# A nanobody against peptidyl-prolyl cis-trans isomerase C, mutation by mutation

The starting design was a 114-residue nanobody (VHH) that sat against peptidyl-prolyl cis-trans isomerase C through its CDR1 and CDR3 loops. Every structure and binding outcome described here was predicted computationally, and none was measured.

Target sequence: MANKVKASHILVDKHSQAEKIHDQVTKHNFSNLAKNFSTCPSRKKGGNLGEFGRGQMVKEFDKVVFAMEVGEISKPVKTKFGYHIIMRTK

Starting design: QVQLVESGGGLVQVGGSLRLSCVVSGSPDMNNYIGWYRQAPGKRREMVADIAYDGSTTYAGSVKGRFTISRDNAKKTSYLQMNNVKPEDTGVYYCRLEALRIYWGQGTQVTVSS

The predicted pose of the binder on its target:
Amino acid sequence: MANKVKASHILVDKHSQAEKIHDQVTKHNFSNLAKNFSTCPSRKKGGNLGEFGRGQMVKEFDKVVFAMEVGEISKPVKTKFGYHIIMRTK
Amino acid sequence: QVQLVESGGGLVQVGGSLRLSCVVSGSPDMNNYIGWYRQAPGKRREMVADIAYDGSTTYAGSVKGRFTISRDNAKKTSYLQMNNVKPEDTGVYYCRLEALRIYWGQGTQVTVSS
């Protein structure tokens, strides 16, 4: 069980937008997709959220990211902020 | 750096009123939720009230009808109006900001005396 992870994300308002992004996203274009489409201020850093531990993010986000493998990109994850595509980087 | 500073705690008599404030500085410019939580000695921290960016509110059943949460987005401040307070309202009251990442204030003590 990891105590801390690093992740990036792309946040969009609609599920259909998240699905379209998920269909085209790769490790290599993730940053550009975040800069172009994310509604989160982290878009300015390509979606980079830095390092965080359990309980530091909202529950639905936390549950998914701590279950991901390093290098994995998630399917759309719904939170009260919209839909996230998450990439775990550490 | 995001900081949350609570104020307005203190001693209040049963049946009285008290107004708490939470000032948020350094927060990300995005949709967020501000909540008030409390912790009595020997108990877990529990949600009291929550307010969305658009003003929509949620209350714990134990405070519904007695407490009112509000927010002023321009001042980045949330208020908790506590009316008709009871001994069981005694505890440390914490402000919580949820903007994907979760932030907590240091807390303010509320003590209800008979």
């Amino acid at each position: 069980m990891a105590n801390k992870v690093k992740a990036s994300h792309i946040l969009v308002d609609k599920h259909s937008q998240a699905e379209k992004i998920h269909d085209q996203v790769t490790k290599h274009n993730f940053s550009n997709l975040a800069k172009n489409f994310s509604t989160c201020p982290s878009r300015k850093k390509g979606g980079n959220l830095g390092e965080f531990g359990r309980g530091q993010m909202v529950k639905e986000f936390d549950k998914v990211v701590f279950a991901m493998e390093v290098g994995e990109i998630s399917k759309p994850v719904k939170t009260k902020f919209g839909y996230h595509i998450i990439m775990r980087t550490k | 750096q995001v900081q949350l500073v609570e104020s307005g705690g203190g001693l209040v008599q049963v049946g009285g009123s008290l107004r708490l404030s939470c000032v948020v500085s350094g927060s990300p410019d995005m949709n967020n939720y501000i909540g008030w939580y409390r912790q009595a000695p020997g108990k877990r921290r529990e949600m009291v009230a929550d307010i969305a960016y658009d003003g929509s509110t949620t209350y714990a059943g134990s405070v519904k009808g007695r407490f009112t949460i509000s927010r002023d987005n321009a001042k980045k401040t949330s208020y908790l109006q506590m009316n008709n307070v009871k001994p069981e309202d005694t505890g440390v009251y914490y402000c919580r900001l949820e903007a994907l990442r979760i932030y907590w204030g240091q807390g303010t003590q509320v003590t209800v005396s008979s």

Residues are numbered sequentially along each chain, not by an antibody scheme.

In CDR1, Met30 lay against target Pro41 and Phe81, Asn31 against Phe81, and Tyr33 against Lys80 and Phe81. In CDR3, Glu98 formed a salt bridge with target Lys80 and also contacted Val58 and Phe81. Binder Leu100 nestled among target His9, Leu49, Met57 and Phe61, its backbone hydrogen-bonded to that of Val58. Binder Arg101 hydrogen-bonded to the backbone of target Leu49 and rested on Met57. Binder Ile102 paired its backbone with that of target Gln56, lying against both Gln56 and Met57.

Each variant was made from the working design, the best so far, and compared with it. All mutations were in the binder.

## p.Asp29Val

The p.Asp29Val variant was predicted to bind the target less avidly than the working design. Asp29 in CDR1 only grazed target Pro41, and valine did the same, so the contacts did not explain the decline. Aspartate, which was kept, may have suited the loop or its watery surroundings better than a hydrophobic residue.

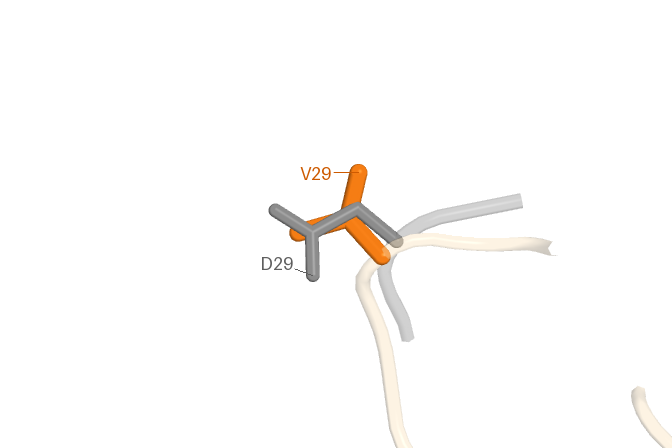
Close-up of p.Asp29Val, with the old side chain gray and the new one orange; target residues, blue in these close-ups, are too distant to appear here. These views use one predicted model apiece and draw its polar contacts as dashes; the description keeps to bonds found in a majority of the models.

## p.Pro28Asp and p.Tyr33Lys

This CDR1 pair gave a binder likely to be looser than the working design. Asp28 reached target Pro41, whereas proline had made no steady contact. Lys33, however, merely brushed target Lys80 and lost the tyrosine's packing on Phe81. Binder Glu98 gained a backbone hydrogen bond to Lys80 but left Phe81, while binder Met30 left target Pro41 and binder Leu100 left target His9.

Replacing an aromatic ring with a positive charge beside a target lysine plausibly hurt, although the two mutations could not be judged separately. Neither was kept.

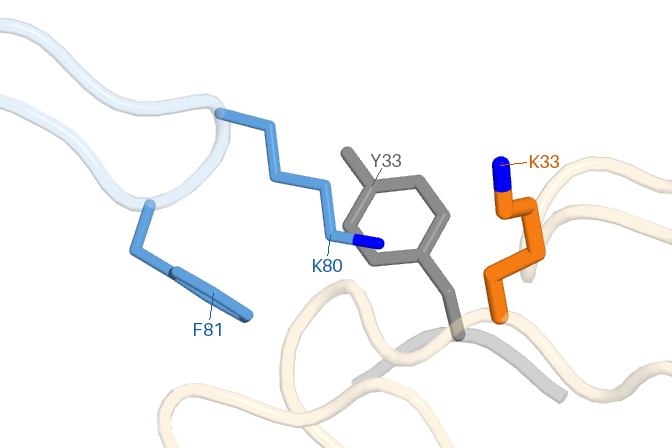
Close-up of p.Tyr33Lys with target Lys80 and Phe81.

## p.Leu100Val

In the p.Leu100Val variant, predicted recognition of the target improved over the working design. This CDR3 residue kept its backbone hydrogen bond to target Val58 and its contact with His9, but exchanged Leu49, Met57 and Phe61 for Phe81 and His84. Valine is shorter than leucine and branches nearer the backbone, which may have let it settle more comfortably among the target's rings. The mutation was carried forward.

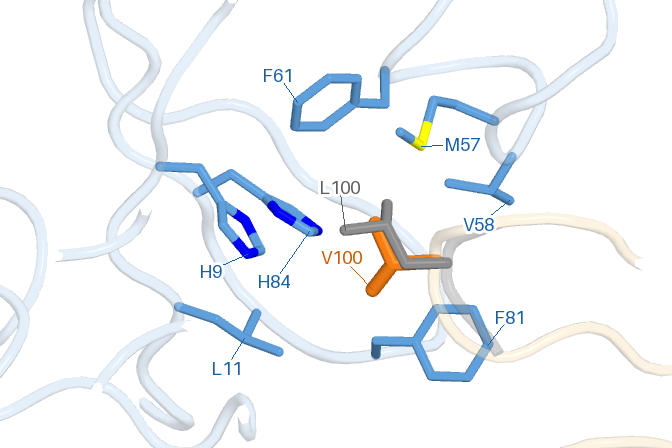
Close-up of p.Leu100Val with target His9, Met57, Val58, Phe61, Phe81 and His84.

## p.Arg101Lys

The binder with p.Arg101Lys was expected to bind far less avidly than the working design. Arg101 in CDR3 had hydrogen-bonded to the backbone of target Leu49 while lying on Met57. With lysine, the complex could not be modelled reliably, so its contacts were unknown. Positive charge alone appeared insufficient, perhaps because lysine lacks arginine's reach and its flat, hydrogen-bonding guanidinium group. Arginine stayed.

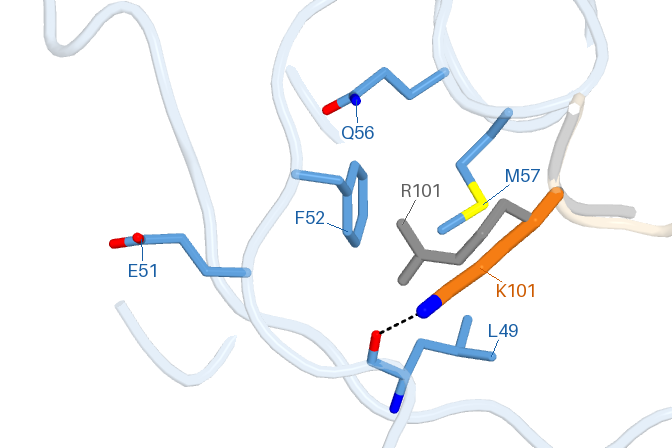
Close-up of p.Arg101Lys with target Leu49, Glu51, Phe52, Gln56 and Met57.

## p.Ala99Ile

The p.Ala99Ile variant was likely to bind much less avidly than the working design. Both alanine and isoleucine only skimmed target Phe81, so the added bulk in CDR3 bought no packing of its own. Binder Met30 lost Phe81, while binder Pro28 met target Pro41 and binder Arg101 gained a hydrogen bond to the backbone of target Glu51. The larger side chain may have nudged CDR1 out of place, and alanine was retained.

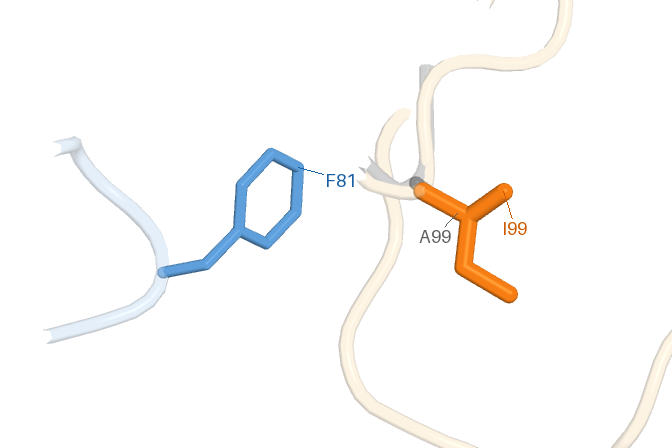
Close-up of p.Ala99Ile with target Phe81.

## p.Met30Val

With p.Met30Val, the prediction was a far looser binder than the working design. Met30 in CDR1 had stretched across target Cys40, Pro41 and Phe81, but valine held no steady contact. Binder Asp29 came to rest on Pro41 without making up the loss. Methionine's long, flexible side chain probably spanned a gap that valine could not, and it remained.

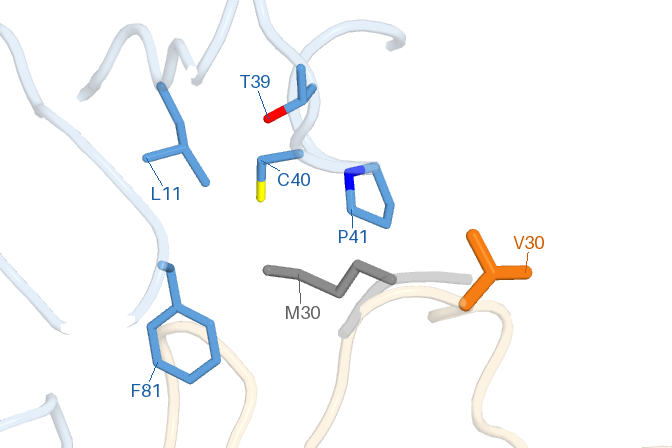
Close-up of p.Met30Val with target Leu11, Thr39, Cys40, Pro41 and Phe81.

## p.Asn31Lys and p.Ser56Arg

In this variant, modelled recognition of the target was better than in the working design. Asn31 in CDR1 had by now only a glancing contact with target Lys80 and Phe81, and Lys31 just grazed Phe81. Binder position 56, in CDR2, made no steady contact as either serine or arginine.

The contacts therefore offered no explanation. Both mutations added positive charge, which might have acted at a distance, but neither could be credited alone. Both entered the working design.

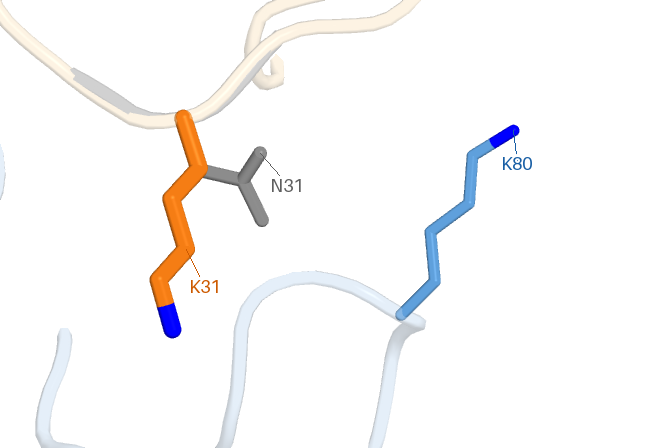
Close-up of p.Asn31Lys with target Lys80.

## p.Met30Ile and p.Lys31Gly

The binder with these mutations was expected to bind much less avidly than the working design. Where Met30 had packed against target Pro41 and Phe81, isoleucine made only slight contact with them and with Thr39. Gly31, like lysine, skirted Phe81. Binder Asp29 gained target Pro41, and binder Val100 gained target Phe61.

The weakened packing echoed the valine result at position 30, though glycine may also have made the loop floppier. The pair was dropped.

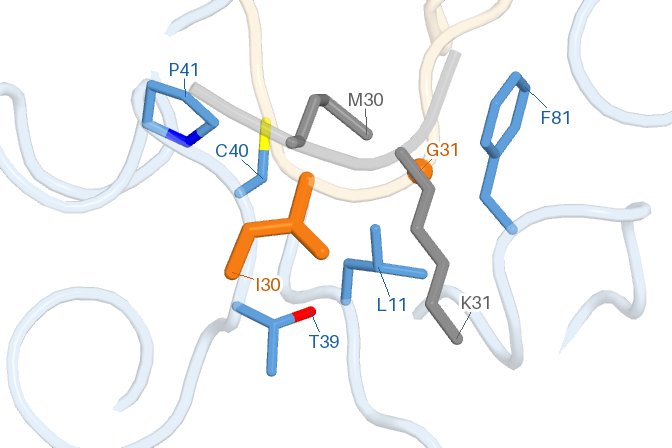
Close-up of p.Met30Ile and p.Lys31Gly with target Leu11, Thr39, Cys40, Pro41 and Phe81.

## p.Met30Val alongside Lys31 and Arg56

On this background, the p.Met30Val variant was predicted to bind far less avidly than the working design. Valine did reach target Phe81 this time, but missed Pro41, and binder Val100 lost its own contact with Phe81. No β-branched replacement had packed against both Pro41 and Phe81 as methionine did, suggesting that length and shape mattered beyond hydrophobicity. Met30 stayed.

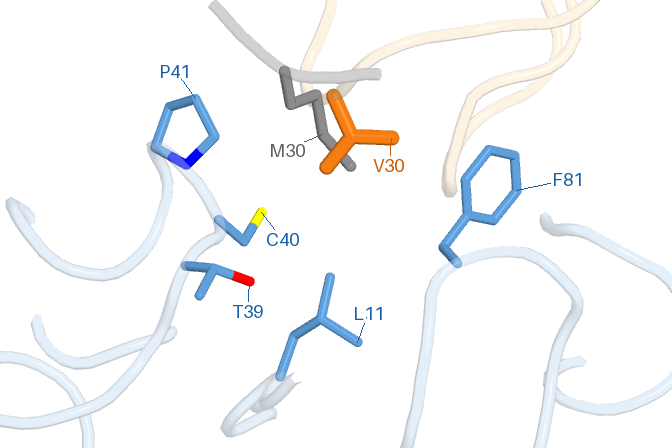
Close-up of p.Met30Val with target Leu11, Thr39, Cys40, Pro41 and Phe81.

## p.Val100Leu

Restoring leucine with p.Val100Leu gave a binder likely to be looser than the working design. Leucine returned to target Leu49, Met57 and Phe61 and gave up Phe81 and His84, keeping His9 and the backbone bond to Val58. Binder Glu98 also lost Phe81, while binder Asp29 gained target Pro41. The reversal supported the inference that the compact side chain fitted this pocket better, and valine was kept.

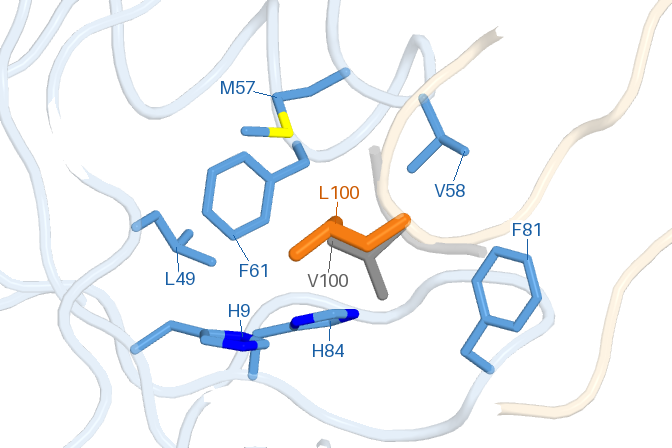
Close-up of p.Val100Leu with target His9, Leu49, Met57, Val58, Phe61, Phe81 and His84.

## p.Lys31Leu

In the p.Lys31Leu variant, computed recognition was poorer than in the working design. Leucine packed against target Phe81, which lysine had only brushed, so the contacts alone would have suggested a gain. Lysine's charge or its ease in water may have been worth more at this edge of the interface. Lys31 remained.

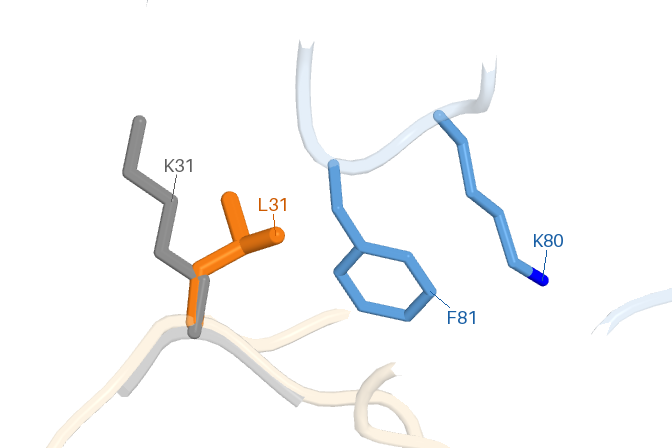
Close-up of p.Lys31Leu with target Lys80 and Phe81.

## p.Ala99Asn

The binder with p.Ala99Asn was expected to bind less avidly than the working design. Asparagine, like alanine, scarcely met target Phe81. As with isoleucine, binder Met30 lost Phe81 and binder Pro28 gained target Pro41. A polar and a hydrophobic replacement had produced the same shift, pointing to size as the likely problem. Alanine was kept.

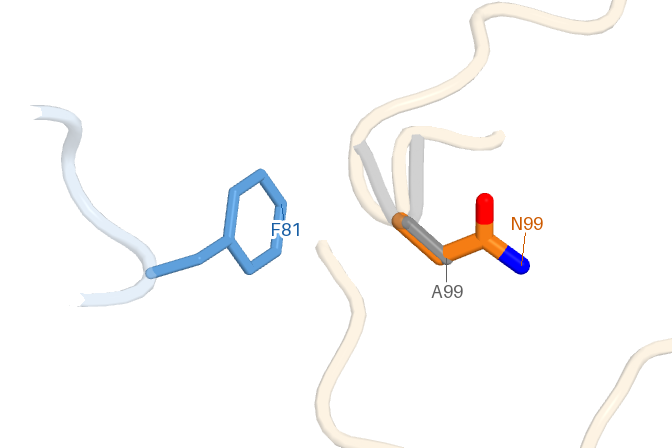
Close-up of p.Ala99Asn with target Phe81.

## p.Asn32Ser and p.Tyr33Val

This variant was likely to bind far less avidly than the working design. Ser32 lost asparagine's faint contact with target Phe81, and Val33 only grazed Lys80, where tyrosine had lain against both residues. Binder Glu98 stopped packing on Lys80 and Phe81. Binder Met30 traded target Pro41 for Leu11, and binder Val100 gained target Phe61.

The tyrosine ring may have supported neighbouring contacts as well as its own, but the serine could have shared the blame. Both mutations were discarded.

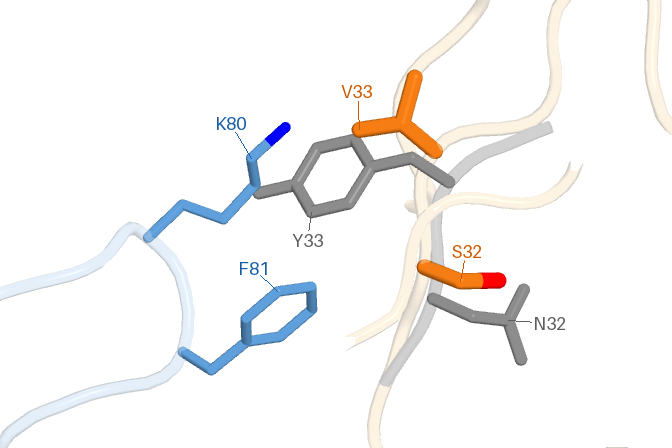
Close-up of p.Asn32Ser and p.Tyr33Val with target Lys80 and Phe81.

## p.Asp29Phe and p.Tyr33Gln

For this pair, the prediction was a much looser binder than the working design. Phe29 packed on target Cys40 and Pro41, where aspartate had only skimmed Pro41. Gln33 hydrogen-bonded to target Lys80 but gave up the tyrosine's packing on Lys80 and Phe81. Binder Glu98 again left Phe81, and binder Val100 gained target Phe61.

Lost aromatic packing was a plausible cause, but so was lost aspartate, given the p.Asp29Val result. Neither mutation was retained.

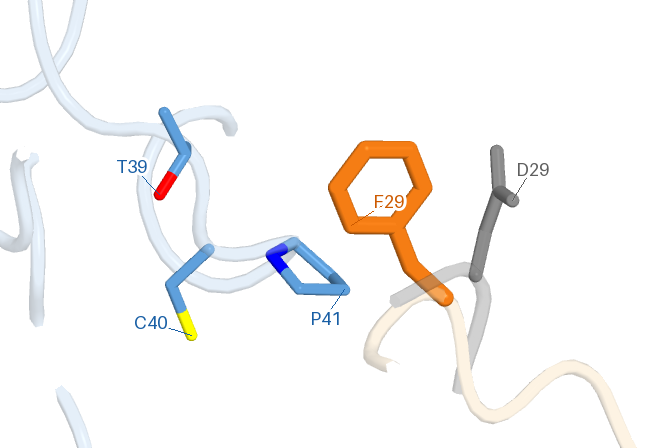
Close-up of p.Asp29Phe with target Thr39, Cys40 and Pro41.

## p.Glu98Asp

In the p.Glu98Asp variant, predicted recognition improved over the working design. Aspartate, one methylene shorter, kept the salt bridge to target Lys80 and the packing on Val58 and Lys80, while letting go of Phe81. Binder Tyr33 gained a hydrogen bond to the Lys80 backbone, and binder Val100 and Ile102 gained target Phe61 and Val58, respectively. The shorter acid may have let both loops sit closer without sacrificing the charge pair. It joined the working design.

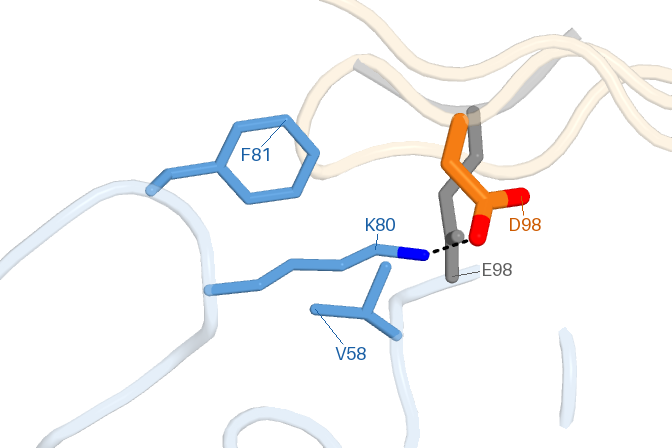
Close-up of p.Glu98Asp with target Val58, Lys80 and Phe81.

## p.Lys31Leu alongside Asp98

Here the binder with p.Lys31Leu was expected to bind less avidly than the working design. Leucine now only brushed target Phe81, as lysine did, leaving no contact change to explain the result. It had fallen short with or without packing on Phe81, consistent with a preference for lysine's charge or polarity. Lysine stayed.

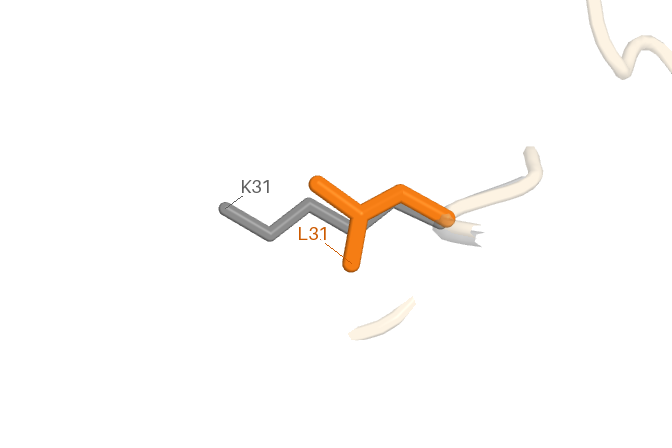
Close-up of p.Lys31Leu, with no target residue near enough to be drawn.

## p.Ala99Ile alongside Asp98

On this background, the p.Ala99Ile variant was predicted to bind far less avidly than the working design. Isoleucine made no more than alanine's marginal contact with target Phe81. Once more, binder Met30 lost Phe81 as binder Pro28 met target Pro41, strengthening the inference that bulk here displaced CDR1. Ala99 remained.

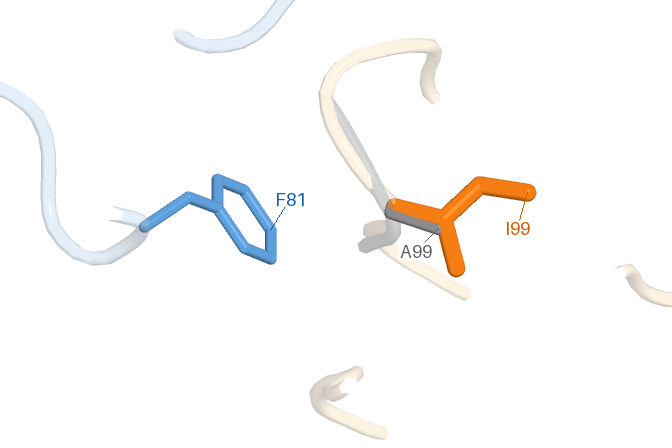
Close-up of p.Ala99Ile with target Phe81.

## The final design

The best design carried p.Asn31Lys, p.Ser56Arg, p.Glu98Asp and p.Leu100Val. It was predicted to bind far better than the starting design, and its interface was modelled with confidence.

Final sequence: QVQLVESGGGLVQVGGSLRLSCVVSGSPDMKNYIGWYRQAPGKRREMVADIAYDGRTTYAGSVKGRFTISRDNAKKTSYLQMNNVKPEDTGVYYCRLDAVRIYWGQGTQVTVSS

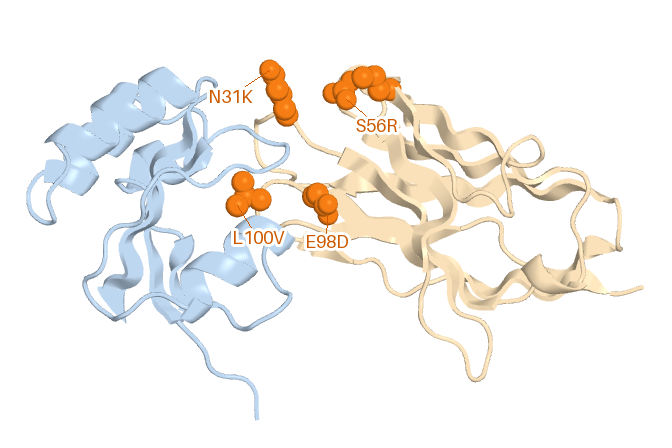
The whole final complex, with the target pale blue, the binder pale orange and the side chains that differ from the start as orange spheres.

## What this target wants from a binder

In CDR3, the predictions favored a short acid at position 98 to pair with target Lys80, and a compact valine at 100 among target His9, Phe61, Phe81 and His84. At 101 they favored arginine, reaching the backbone of target Leu49. Binder residues 100 and 102 supplied backbone hydrogen bonds to target Val58 and Gln56, although Ile102 itself was never varied.

In CDR1, they favored a long, flexible methionine at 30 to bridge target Pro41 and Phe81. Tyrosine at 33, lying on target Lys80 and Phe81, also appeared important, though it was only ever replaced together with another residue. Binder Lys31 and Arg56 helped as a pair, for reasons the contacts did not reveal.

The predictions argued against anything larger than alanine at 99, β-branched residues at 30, leucine at 100, lysine at 101, and hydrophobic replacements at 29 or 31. New contacts at the rim did not by themselves improve predicted binding. The favored designs refined the fit of CDR3 while preserving the packing around target Phe81.